# Design review: an antibody Fv against a HypC/HybG/HupF family chaperone

The binder covers a helical stretch near the target's C-terminus, the loops around it and the neighbouring strands, a surface that mixes hydrophobic patches with charged side chains. The target is a HypC/HybG/HupF family hydrogenase formation chaperone from the TACK group.

Target sequence: MCLGVPAKIVSIDKNTMIGIGDFGGVRRRIDLRLVPNVRVGEYVIVHAGAAIGKIDRREAEKTLSIWMEIMGLMGEESVRKTS

Starting Fv: VH: QVQLVQSGAEVKKPGSSVKVSCKASGGSLKNYIIGWVRQAPGQGLEWVGSVIPILGTANYARKFQGRVTITADKSSNIAYMELTSLRFEDTAVYYCARVQVLRGKKDPDRLILFLDVWGQGTTVTVSS VL: QSALTQPPSASGSPGQSVTISCTGTYNDVEDFDRISWYQQHAGKVPKLMIFEVSERASGVPDRFSGSKSGNTASLTVSGLQAEDEADYYCSSGYVFSPTVVFGGGTKLTVL

Structure prediction before any mutation:
């Protein structure tokens, strides 16, 4: 199954329906035509530069954690223990 | 063990630029997120921005947007923060720090973010 | 993003307990599940003490504890010792930027 990339909408140009999204440290342009009712501060799943669905914050963080783990950016649980 | 070592103190004139380096040791910068925090004399901690070296991307606090550039060179294991159009108010100690992200203990679907390793700081003094 | 408000100072005598508050203006109380606390002695670098509200970082003694209620997080230092005299900062992290917001800091004085 292809995993979409979660993003938080930072700004929207309502004339073009192009938004700017935060992708866990990356700001990119997103085509919002498939989610015309999305608002700044809401979260979307992005595929091929287009938002394909709106998601809530909890699901966005869950999906981001998977991407961060794939990229090797997640901290190790040993940080929680005395070393 | 991971350490972050920063470049030495700088004295700069208003209107000039400064570039502070932050070298990682005991680990590879490509696996880190590096944040930058500053502290003016007698003042609190202030977030400047961050870089994710493996992605080659940076994010900046609104206050610094347009004047700051944060980069990373994965091959040398060094992150950089450059601040331009310096003002007297930019006089501060500038810290780099490793940003850690973990899954929450109470809720593993949540992400927890904190700064666990700090560089020693770089004093930048802006004076005429 | 949200401002985090701390009292500018706090004080206590050796052996007492002192609590430092960190209050946000955020409407989302879940952001206060992610509060961290940093200690900074004069002239030194900050040190992580607490993350995820109440999780002590490695090497931090049990007398440092954290809690929250609504949009207020608290750091409690019990059995106060002279070396606890320092500045204390709360922070909140937002992973999508990523971004950290700091409180204004509290100077803890040991009398």

Numbering runs sequentially along each chain rather than following an antibody scheme. All structures and outcomes here are model predictions, untested by experiment. Each trial modifies the running best, initially the starting Fv, and is compared with it.

## Trial 1: Heavy-chain R103K and K105Y

Together, these CDR-H3 changes leave computed binding about level, and neither is kept. K103 preserves the salt bridge to target E69 and the backbone hydrogen bond to target R80, but loses arginine's hydrogen bond to target S65. Y105 rests against R80, which lysine only grazed.

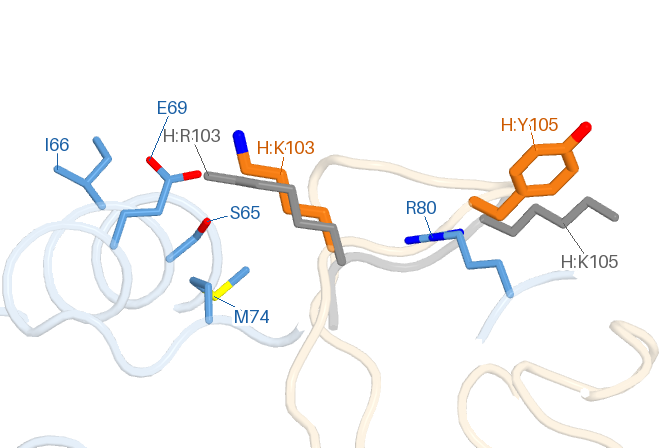
Heavy-chain R103K and K105Y near target S65, E69 and R80, with old side chains gray, new ones orange and target residues blue. Dashes in these pictures mark polar contacts in a single prediction; the discussion ignores those that don't recur across predictions.

## Trial 2: Heavy-chain D107T

D107T in CDR-H3 is predicted to impair binding and is dropped. Aspartate forms a salt bridge with target R58, whereas neutral threonine makes no lasting contact. Heavy-chain D109 also stops packing against R58, so this arginine probably needs its acidic partners.

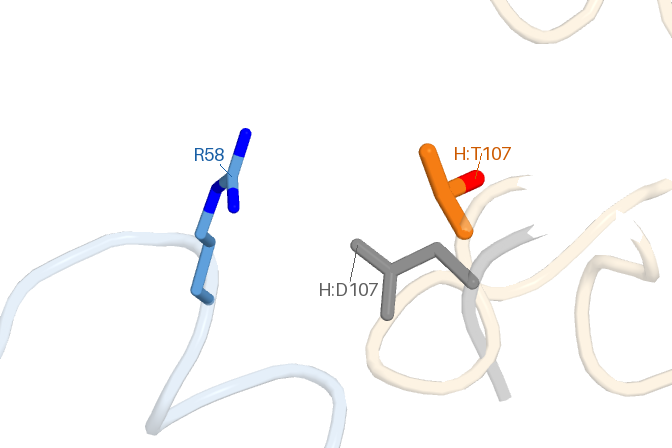
Heavy-chain D107T beside target R58.

## Trial 3: Light-chain P98A

With P98A in CDR-L3, computed binding goes up, giving a new running best. Both proline and alanine merely brush target G24 and G25. Nearby, light-chain F96 gains contact with target A7 and D22, while light-chain Y94 leaves target K8. Removing proline's backbone constraint may let the loop settle better.

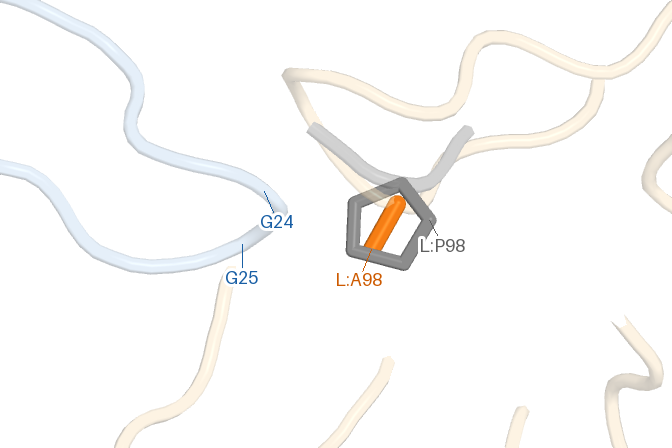
Light-chain P98A beside target G24 and G25.

## Trial 4: Heavy-chain T57S and R103K

This pair is predicted to improve binding, and both changes carry forward. In CDR-H2, serine keeps threonine's contact with target V26 and restores a hydrogen bond to the target G25 backbone, present in the starting Fv. K103 holds target E69 and R80 but gives up target S65 and M74. The restored bond could explain the gain, though neither change is tested alone.

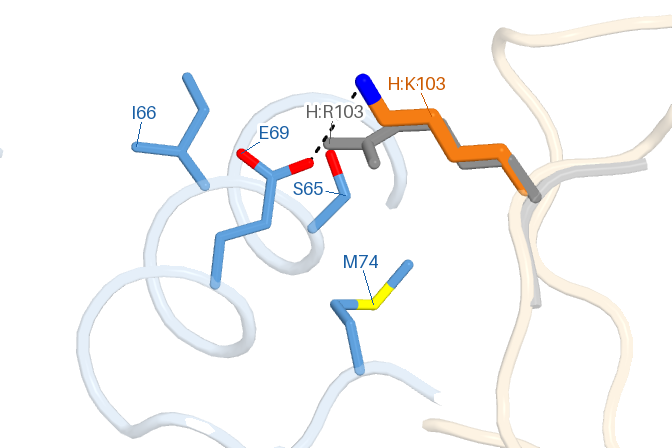
Heavy-chain R103K among target S65, E69 and M74.

## Trial 5: Heavy-chain D109Y and L111F

Computed binding goes down sharply with these CDR-H3 changes, which are discarded. D109 had paired with target R58, and L111 had nestled among target E61, L64, S65 and M74. The variant cannot be placed reliably, so lost charge and added bulk are only possible causes.

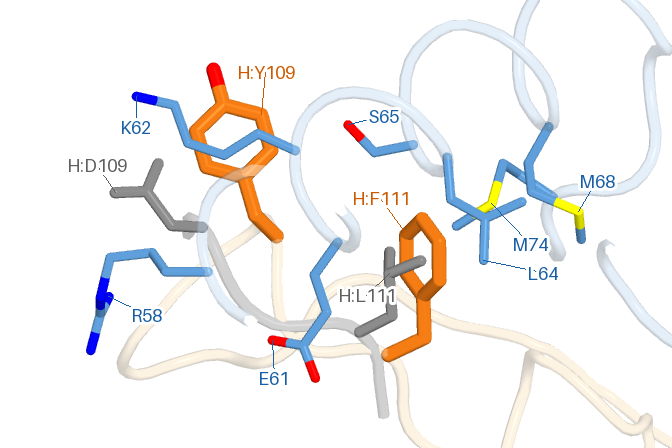
Heavy-chain D109Y and L111F with target R58, E61, L64 and M74.

## Trial 6: Heavy-chain L55G and light-chain F96Y

The combination is predicted to impair binding greatly and is set aside. Glycine removes CDR-H2 packing against target V26 and M71. In CDR-L3, tyrosine keeps the backbone hydrogen bonds to target G24 and G25 but loses target A7, K8, D22 and E61. Either loss could contribute.

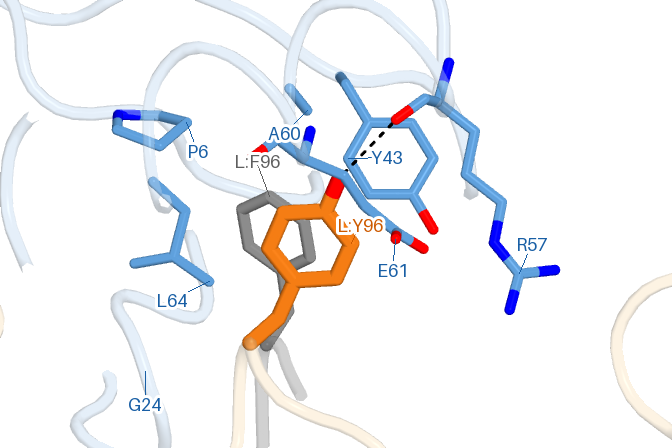
Light-chain F96Y among target P6, Y43, A60 and L64.

## Trial 7: Heavy-chain Q100P and light-chain F96I

These changes send computed binding far down, and neither is retained. Proline in CDR-H3 gains contact with target V79, where glutamine had only skimmed target G75 and E76. I96 still meets target Y43, A60 and L64, but no longer P6, A7, K8, D22 or E61. A branched side chain may fill this pocket less well than a flat ring.

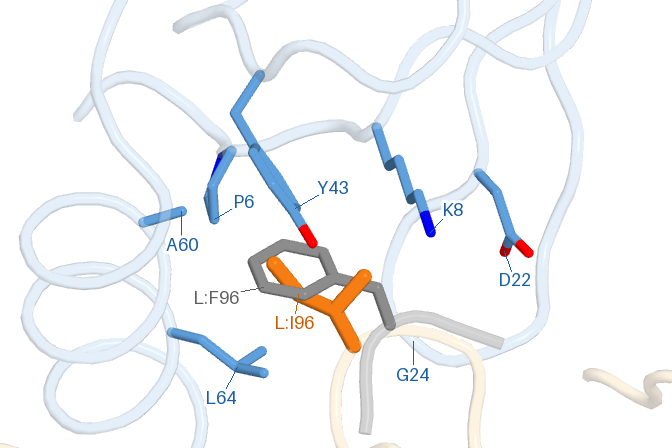
Light-chain F96I with target P6, K8, Y43 and L64.

## Trial 8: Heavy-chain Y32W

Y32W in CDR-H1 makes no appreciable difference to computed binding, so tyrosine stays. Either ring hardly reaches target L73, suggesting that extra aromatic surface has little to pack against here.

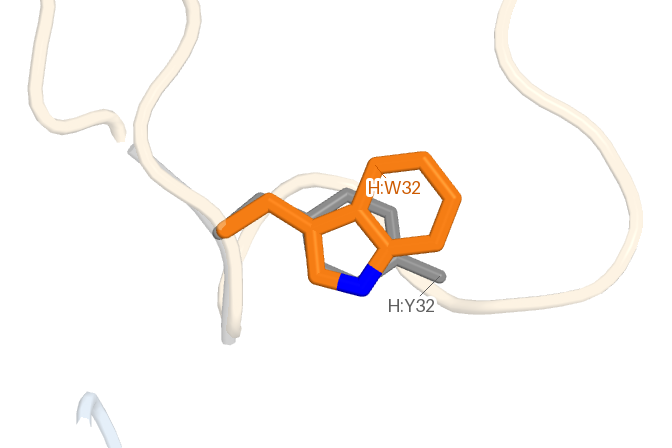
Heavy-chain Y32W, with no target residue close enough to be drawn.

## Trial 9: Heavy-chain K105Q and light-chain F96Y

Computed binding goes down steeply, and the running best stands. Q105, like lysine, scarcely meets target R80. Y96 retains most of phenylalanine's contacts and adds a hydrogen bond to the target A60 backbone, but loses packing against target E61. Light-chain E55 also loses its salt bridge to R80. The hydroxyl may be costly to bury, although the contacts do not explain so large a drop.

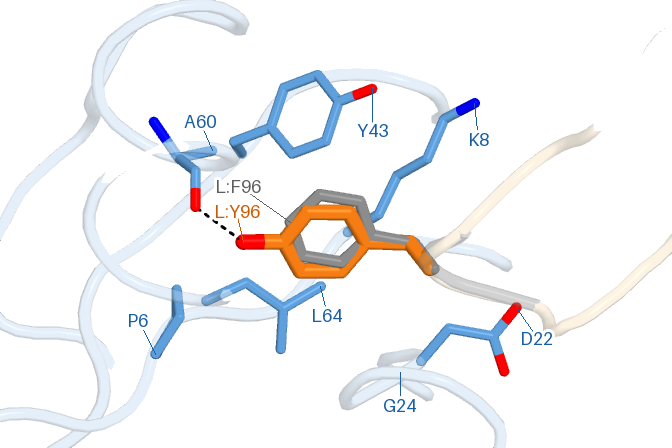
Light-chain F96Y near target P6, D22, Y43 and A60.

## Trial 10: Light-chain R34L and F96L

The two leucines are predicted to impair binding severely and are not kept. R34L in CDR-L1 removes an unfavourable approach to target R57, but also a salt bridge to target E61. L96 loses target P6, A7, K8 and D22, plus the backbone bond to target G25. Hydrophobicity alone may not suffice at position 96, though R34L confounds the comparison.

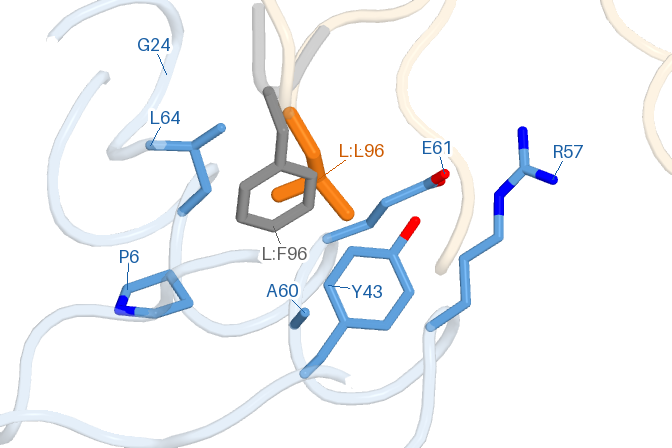
Light-chain F96L with target P6, Y43, E61 and L64.

## Trial 11: Heavy-chain L111Y and light-chain F96K

With this pair, computed binding falls a long way, and both changes are abandoned. The original residues both pack against target E61 and L64, and the variant has no dependable placement. Putting polar or charged groups into these hydrophobic contacts is a plausible cause.

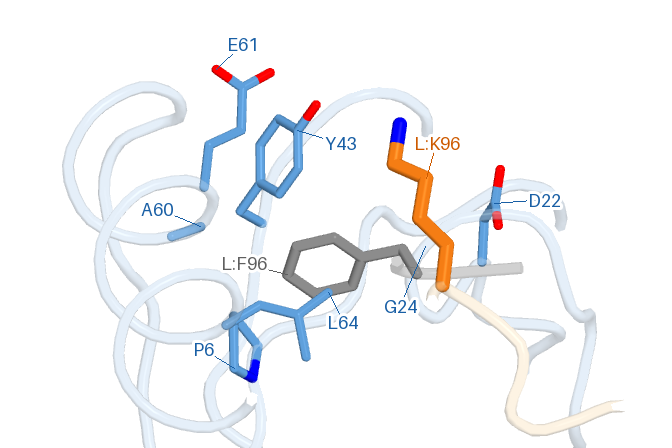
Light-chain F96K near target Y43, E61 and L64.

## Trial 12: Light-chain F96N

F96N alone is predicted to impair binding greatly, so phenylalanine remains. No trustworthy binding arrangement emerges. Small, polar asparagine presumably cannot replace a ring spanning target P6, Y43, A60 and L64. This isolates position 96 as a sensitive site.

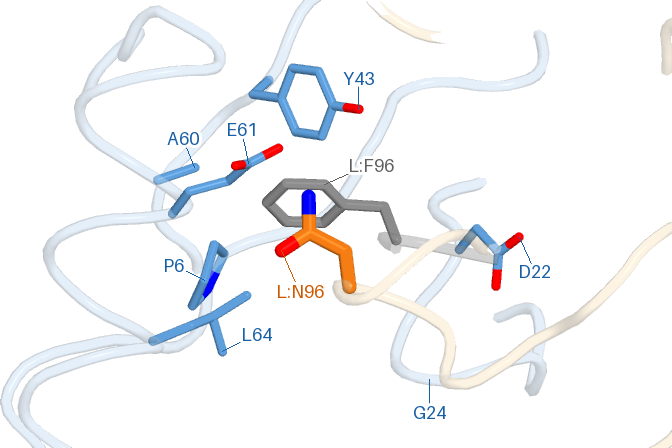
Light-chain F96N among target P6, Y43, A60 and L64.

## Trial 13: Heavy-chain G104K

Computed binding goes down with G104K in CDR-H3, and glycine stays. Both residues only graze target R80, but the salt bridge from light-chain E55 to R80 disappears, and contacts shift around target R58 and K62. The loop may need glycine's flexibility, or the added positive charge may be unwelcome near R80.

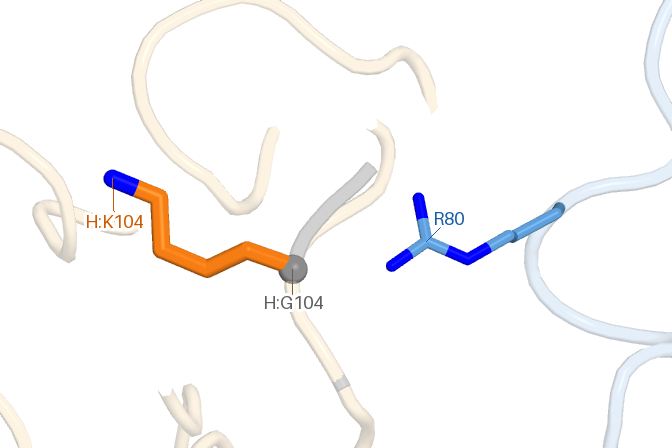
Heavy-chain G104K beside target R80.

## Trial 14: Heavy-chain K103R and L113F

These CDR-H3 changes leave computed binding essentially unchanged and are not adopted. Arginine regains target S65 and M74 while keeping the target E69 salt bridge, though some packing elsewhere is lost. Neither residue at 113 engages the target steadily. Position 103 appears to accept either basic side chain.

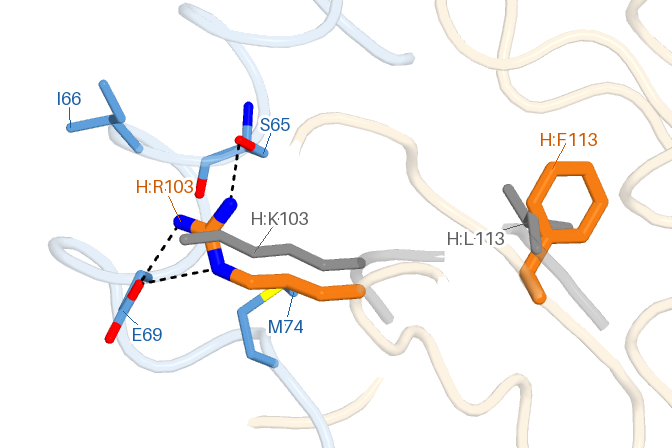
Heavy-chain K103R and L113F with target S65, E69 and M74.

## Trial 15: Light-chain F51Y and S97T

The pair is predicted to impair binding and goes no further. Framework Y51 gains a hydrogen bond to target R80 but loses target V79, and light-chain E52 and E55 both lose their salt bridges to R80. In CDR-L3, T97 packs against target D22, which light-chain F96 no longer does. The new contacts may displace more useful ones.

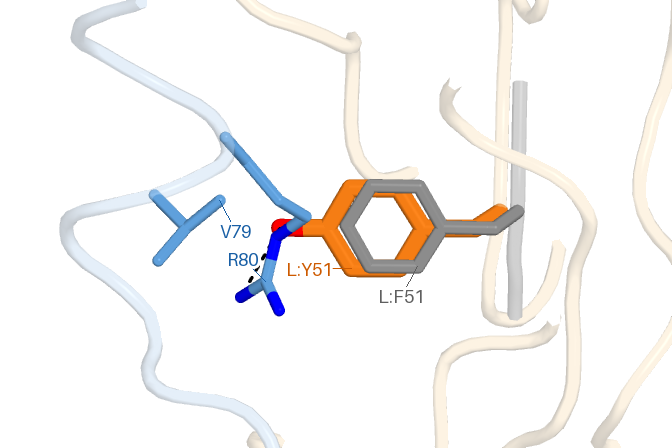
Light-chain F51Y beside target V79 and R80.

## Trial 16: Heavy-chain L102M and L111F

Computed binding goes down heavily, and both CDR-H3 leucines stay. M102 keeps target G75 but loses target E76 and R80. F111 loses target L64 and the backbone hydrogen bond to target E61. Bonds to R80 from heavy-chain K103 and light-chain E52 also vanish, suggesting a wider disturbance of the fit.

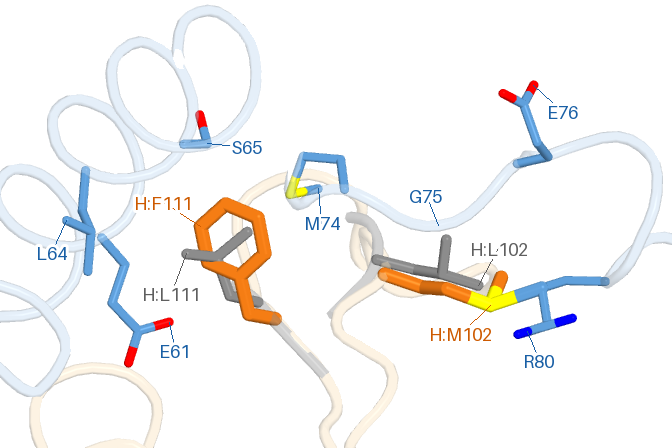
Heavy-chain L102M and L111F with target E61, L64, G75 and R80.

## Trial 17: Heavy-chain L55N and light-chain S58E

Computed binding holds roughly steady, and neither change carries forward. N55 largely gives up leucine's packing against target V26 and M71. In CDR-L2, E58 keeps serine's hydrogen bond to target V79, which uses only backbone atoms. Both positions seem tolerant, unless the effects cancel.

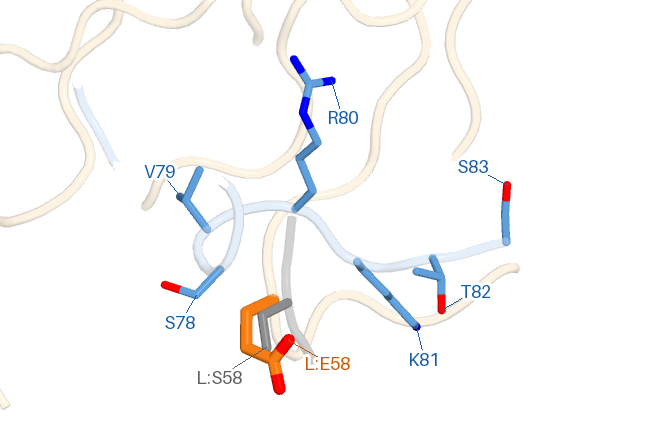
Light-chain S58E near target V79, R80 and K81.

## Trial 18: Heavy-chain I52V and G56D

These CDR-H2 changes are predicted to improve binding and become part of the running best. The shorter V52 keeps target G25 but loses target L73, while neither glycine nor aspartate at 56 makes a stable target contact. The contacts do not explain the gain, and neither change can be credited alone.

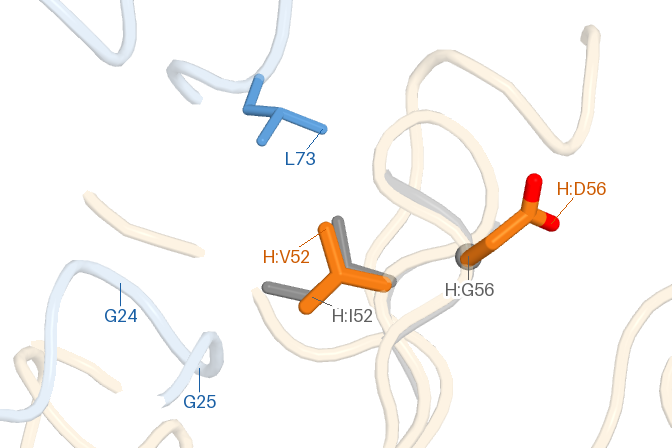
Heavy-chain I52V and G56D with target G24, G25 and L73.

## The final design and what the target favors

The best design overall carries heavy-chain I52V, G56D, T57S and R103K with light-chain P98A. It is predicted to bind far better than the starting Fv, with a confidently modelled interface.

Final Fv: VH: QVQLVQSGAEVKKPGSSVKVSCKASGGSLKNYIIGWVRQAPGQGLEWVGSVVPILDSANYARKFQGRVTITADKSSNIAYMELTSLRFEDTAVYYCARVQVLKGKKDPDRLILFLDVWGQGTTVTVSS VL: QSALTQPPSASGSPGQSVTISCTGTYNDVEDFDRISWYQQHAGKVPKLMIFEVSERASGVPDRFSGSKSGNTASLTVSGLQAEDEADYYCSSGYVFSATVVFGGGTKLTVL

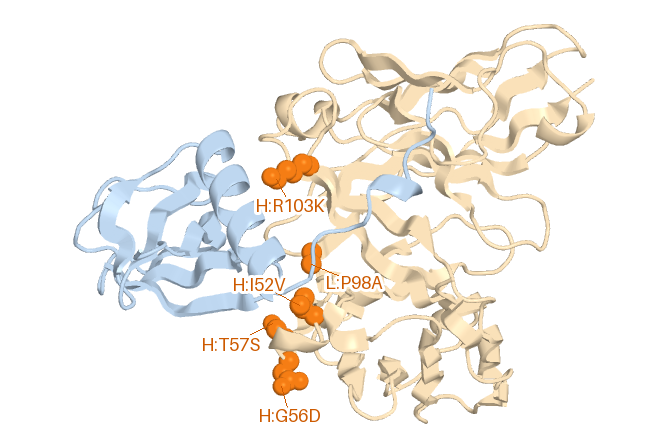
The final complex, with the target pale blue, the binder pale orange and side chains that differ from the start as orange spheres.

The predictions favor phenylalanine at light-chain 96, packed among target P6, Y43, A60 and L64, with its backbone bonded to target G24 and G25. Every variant replacing it fares far worse, though only asparagine is tested alone. Leucine at heavy-chain 111, against target E61, L64 and S65, also looks worth keeping: aromatic replacements fare badly, always alongside another change.

Around these hydrophobic contacts, the predictions favor complementary charges: aspartates at heavy-chain 107 and probably 109 for target R58, and lysine or arginine at heavy-chain 103 for target E69. The modelled interface also pairs light-chain D28 and D31 with target R57, and light-chain E52 and E55 with target R80.

Near target G25, the favored design uses small residues: alanine at light-chain 98 and, with less direct evidence, valine and serine at heavy-chain 52 and 57. The predictions argue against replacing light-chain F96, enlarging heavy-chain L111, putting lysine at heavy-chain 104 or sacrificing the salt bridges to target R58 and R80.